The target is an N-acetyltransferase domain-containing protein. Its site spans a helix, nearby strands and adjoining loops, and the binder is a helical minibinder of 67 residues.

Target sequence: MDPHHWPLYGLRLHTPRLELRLPDTARTDELAAVAAGRVHDPAEMPFSVPWTDVAPEERGRATFQHVLRTIAEWRPEDWVLSLAVLHEGTVIGRQDLCATDFAVTREAQTGSWLGIAHQGQGFGTEMRAAVAHLAFAGVGALSLTSAAFMENGRSLGVSRRLGYRPDGLKTVAVRGETRTLQRLRLDRAAWEERRTVPVEVRGLEPCREMFGAPAPAPERP

Starting binder: MDLENMSLEELYELFLELYFNADSDDVDDLEDALEAFSYRFGSGIFSSEEEARRFLIEVIESFLARS

All structures and mutation effects here come from computational prediction, and none is measured.

Round 1 tries F37->T in the binder's second helix, where the phenylalanine rests against target M150. Upon this mutation, the complex is predicted to form far less readily. The binder can no longer be placed reliably, so there are no new contacts to inspect. A small, polar threonine probably cannot replace the ring's hydrophobic bulk, whether against the target or within the binder's fold. The starting sequence remains the working design.

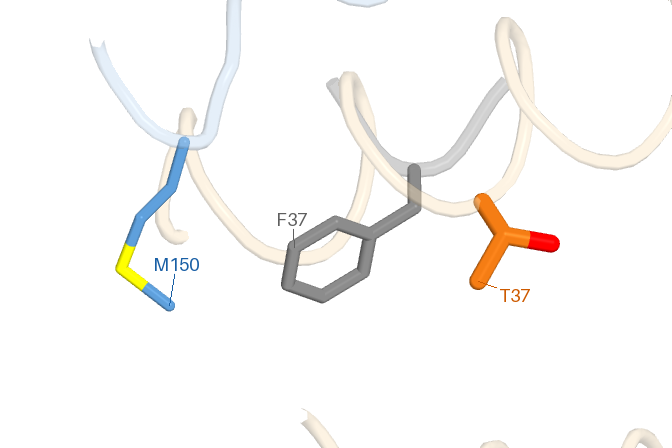
F37->T beside target M150, with the old side chain gray, the new one orange and target residues blue. Here and below, any dashes link polar atoms that lie close in one sampled model; a bond that most other predictions lack is treated as absent in the text.

Round 2 makes Y12->F in the first helix, where the tyrosine touches target M150 and L169. In terms of predicted binding, this is an improvement, and it enters the working design. F12 keeps M150 and trades L169 for target L156, while binder L8, E9 and L16 pick up target M150, T180 and L156, respectively. Dropping the hydroxyl likely suits these greasy surroundings.

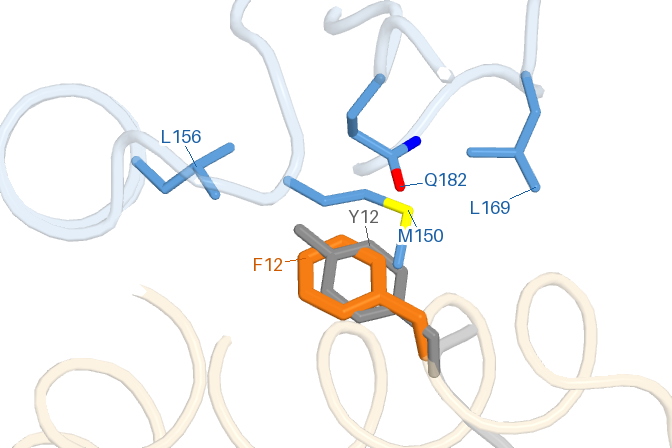
Y12->F among target M150, L156, L169 and Q182.

Round 3 tests Y19->L. This first-helix tyrosine lies against target G157 and R160, with a backbone hydrogen bond to R160. The variant's modelled binding underperforms the working design, so Y19 stays. Leucine still touches R160 but loses G157 and the hydrogen bond. Nearby contacts also shift, with binder A22 losing its backbone bond to R160 and binder E31 gaining a salt bridge to it. A flat ring may cover the glycine's stretch of helix better than a branched chain can.

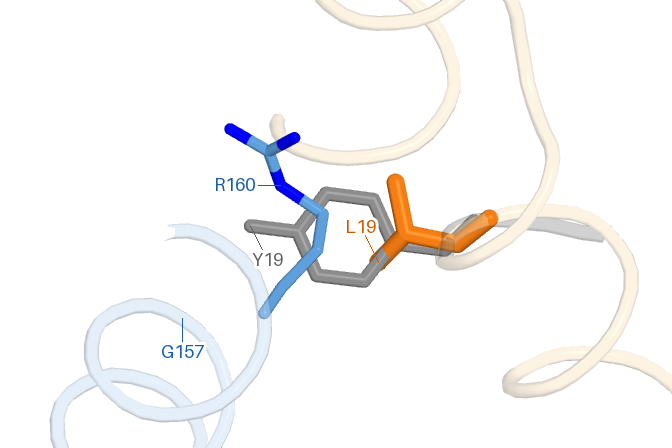
Y19->L next to target G157 and R160.

Round 4 introduces F20->E, at a first-helix ring surrounded by target S159, R160, Y164, R165, P166 and L184. With this mutation, the binder is expected to bind far less avidly, and F20 is retained. No dependable bound arrangement emerges. Although the arginines might seem to invite an acid, this pocket probably needs nonpolar bulk, and burying a carboxylate is costly.

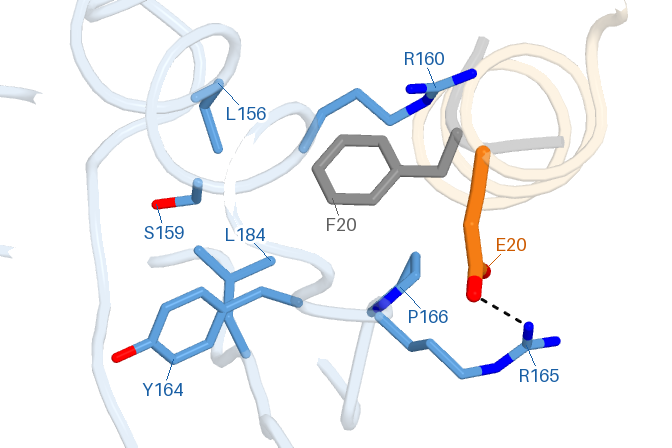
F20->E amid target R160, Y164, R165, P166 and L184.

Round 5 combines E9->K + S43->H. Binder E9, in the first helix, touches target L169 and T180 and hydrogen-bonds to T180, while binder S43, in the second, has no consistent partner. Here predicted binding gets better, and both mutations join the working design. K9 keeps the same packing but moves its hydrogen bond to target T171. H43 meets target E44 and hydrogen-bonds to it, while binder F12 lets go of target L156. Either new bond could be helping, and their effects cannot be separated.

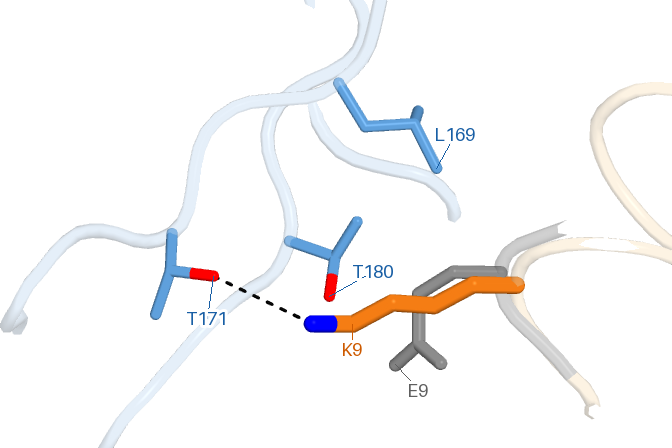
E9->K with target L169, T171 and T180.

Round 6 tries F41->L, where the second-helix ring leans on target M150 and E151. Upon this swap, the modelled complex forms more readily, so L41 is carried forward. Leucine touches the same residues, which leaves the gain unexplained by the contacts.

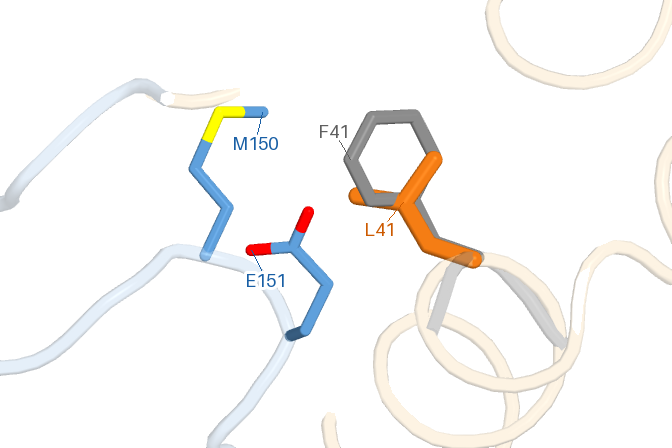
F41->L against target M150 and E151.

Round 7 pairs N21->Q + S38->N. Binder N21 only grazes target R165, whereas S38, in the second helix, hydrogen-bonds to the backbone of target M150 and G153 and touches E151. For predicted binding, the pair is a large step backward and is dropped. Q21 has no lasting contact, and N38 bonds to the E151 backbone instead. Binder H43 also loses its bond to target E44 and its packing with target D41 and A43, though binder E13 gains target P166 and G168. Disturbing serine's close fit is a plausible cause, but neither mutation is tested alone.

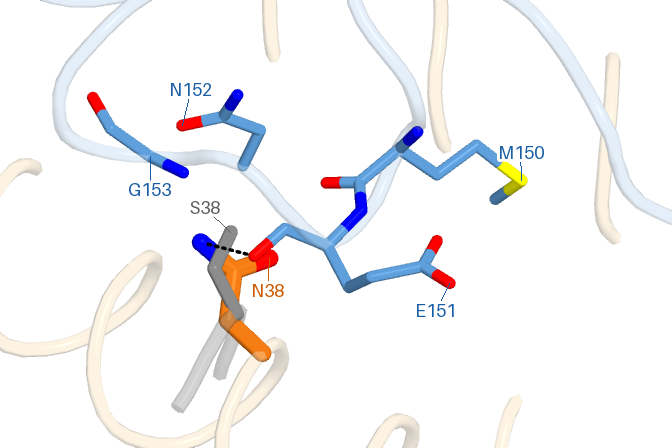
S38->N alongside target M150, E151, N152 and G153.

Round 8 makes Y19->F + D28->P. Binder Y19 covers target G157 and R160, and D28, in the second helix, has no regular contact with the target. This variant's computed binding parallels the working design, which stays unchanged. F19 preserves the packing, although the backbone bonds from binder positions 19 and 22 to R160 disappear. That suggests the ring matters more than those bonds.

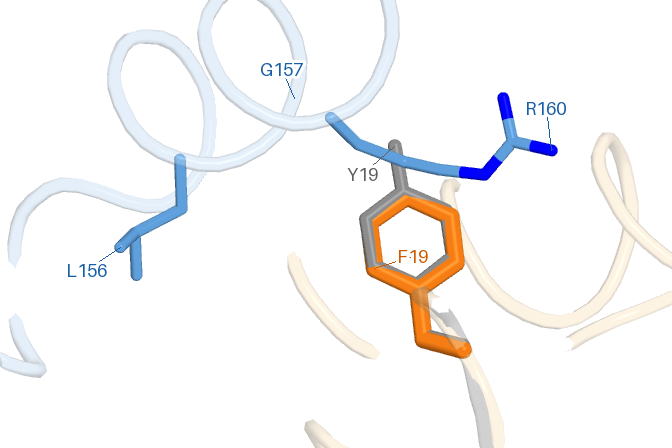
Y19->F near target L156, G157 and R160.

Round 9 tests L16->M, at a first-helix leucine nestled against target L156, P166 and Q182. With methionine, the binder is expected to bind much as before, and L16 stays. M16 only brushes those residues, while binder F12 gains target L169, perhaps offsetting the looser fit.

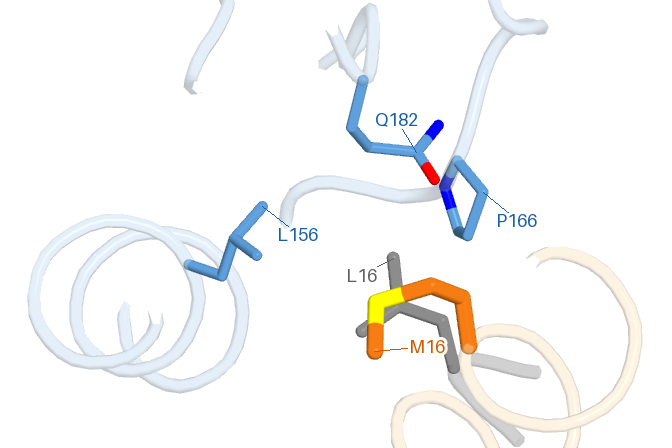
L16->M facing target L156, P166 and Q182.

Round 10 brings K9->M + A22->F. Binder K9 lies along target L169 and T180 and hydrogen-bonds to T171, and A22, in a binder loop, makes a backbone bond to target R160. When it comes to this pair, predicted binding gets worse, so neither is kept. M9 retains the packing without the hydrogen bond, F22 keeps the backbone bond and adds nothing, and binder H43 slips off target D41 and A43. The cost could come from losing lysine's polar tip, from a bulky ring in the loop, or both.

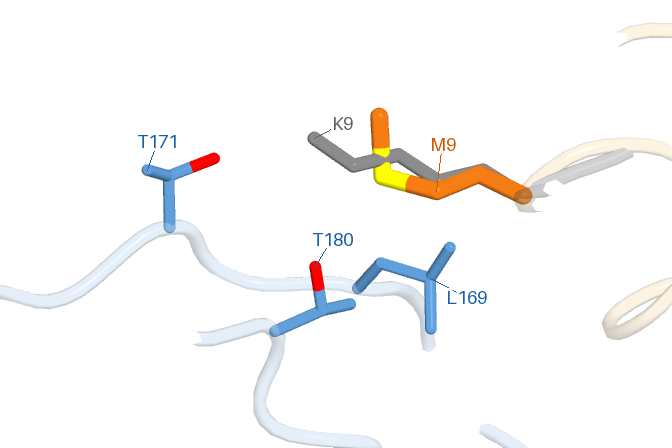
K9->M with target L169, T171 and T180.

Round 11 tries L16->M + V59->A. Binder L16 contacts target L156, P166 and Q182, while V59, in the third helix, has no stable target partner. Upon these mutations, the complex is predicted to form about as readily, and the working design stands. Again M16 makes only light contact and binder F12 gains target L169. Binder S38 loses its bond to the target M150 backbone, apparently at little cost, and A59 stays off the interface.

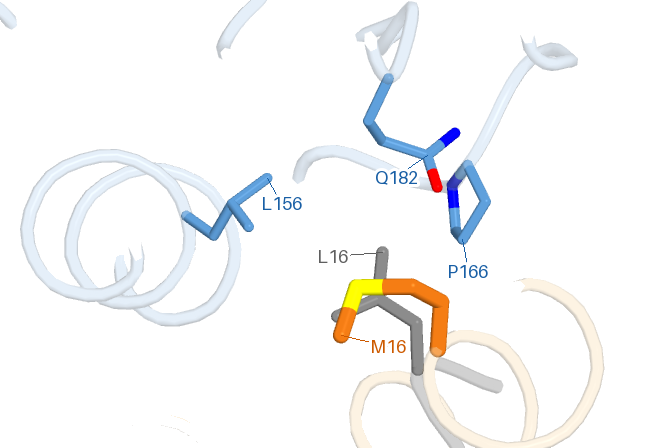
L16->M beside target L156, P166 and Q182.

Round 12 takes Y19->F alone, at the ring lying over target G157 and R160. In terms of computed binding, it is neither a gain nor a loss, so tyrosine remains. F19 keeps both the packing and the backbone bond to R160. Set beside the leucine result, this implies that the aromatic ring is useful and its hydroxyl dispensable.

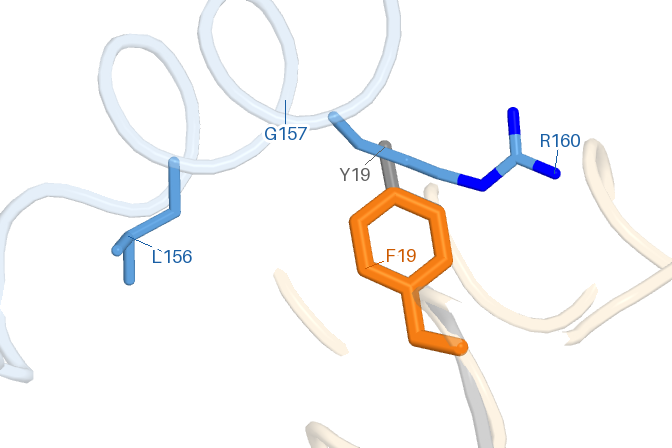
Y19->F with target L156, G157 and R160.

Round 13 makes E17->M, at a first-helix glutamate that now just skims target P166. The variant's predicted binding is on a par with the working design, and it is not adopted. Methionine sits more fully against P166, but that extra packing seems to add little.

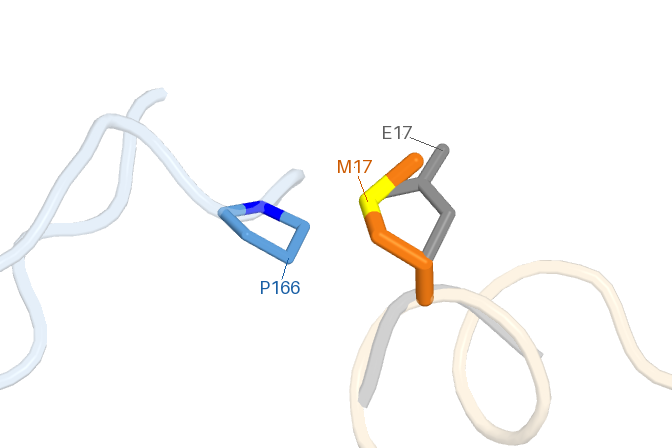
E17->M next to target P166.

Round 14 combines F12->Y + S38->Q. Binder F12 now touches target M150 and Q182, and S38 bonds to the backbone of target M150 and G153 while touching E151. With this pair, the binder is expected to bind far less avidly, and both are discarded. Y12 adds target L169. Q38 keeps the M150 bond but presses on G153 without bonding to it. Binder Y19 and L34 lose target G157 and G153, respectively, and binder E31 loses its salt bridge to target R161. The longer glutamine may be wedging the binder away from the target helix.

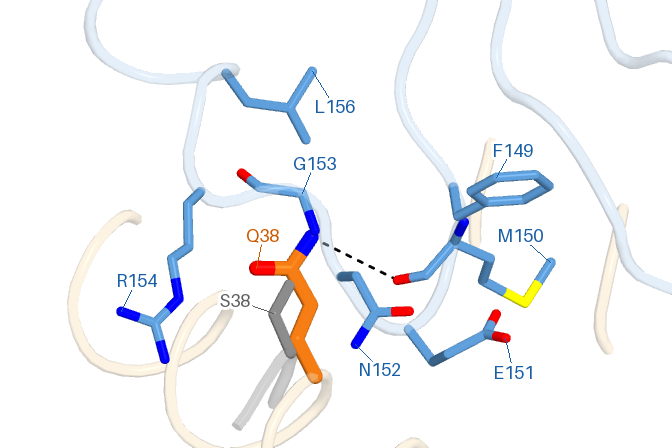
S38->Q among target M150, E151, N152, G153 and their neighbors.

Round 15 tests F12->Y by itself, at the ring touching target M150 and Q182. Here modelled binding gets worse, so F12 stays. Y12 keeps M150 and exchanges Q182 for target L169, and binder S38 loses its bond to the M150 backbone. As in round 2, the hydroxyl seems unwelcome. The drop is smaller than in round 14, which points to S38->Q for the additional damage there.

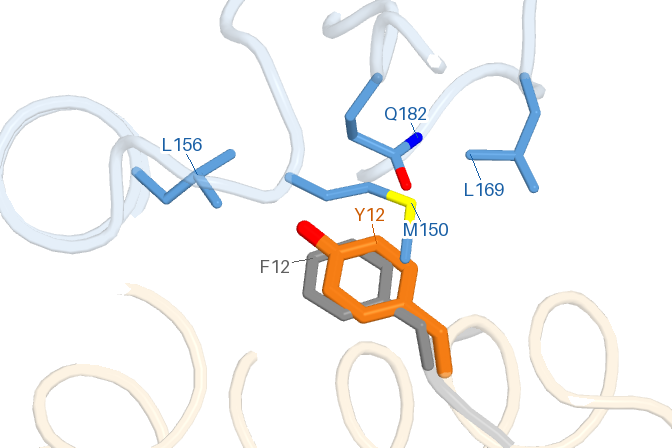
F12->Y among target M150, L156, L169 and Q182.

The best design overall carries E9->K + Y12->F + F41->L + S43->H. Its predicted binding is far better than that of the starting binder, and its interface is modelled with confidence.

Final binder: MDLENMSLKELFELFLELYFNADSDDVDDLEDALEAFSYRLGHGIFSSEEEARRFLIEVIESFLARS

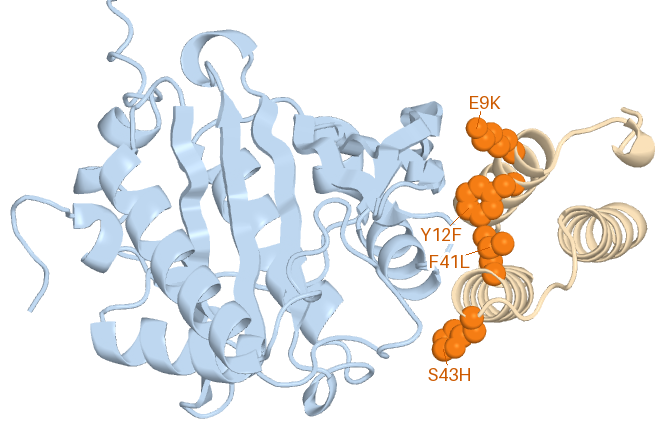
The whole final complex, with the target pale blue, the binder pale orange and side chains that differ from the start as orange spheres.

For this target, the predictions favor a hydrophobic face spread over the binder's first two helices. Binder F20 fills the pocket between target R160 and L184, and either tyrosine or phenylalanine at 19 covers target G157. Binder F12, F37 and L41 gather around target M150, while position 16 accepts leucine or methionine. Among polar residues, they favor a small serine at 38 for bonding to the target backbone, and K9 together with H43, reaching target T171 and E44. They argue against glutamate at 20, threonine at 37, leucine at 19, tyrosine at 12 and the combination of M9 with F22. Longer amides at 38 also look best avoided, although that evidence comes from paired mutations.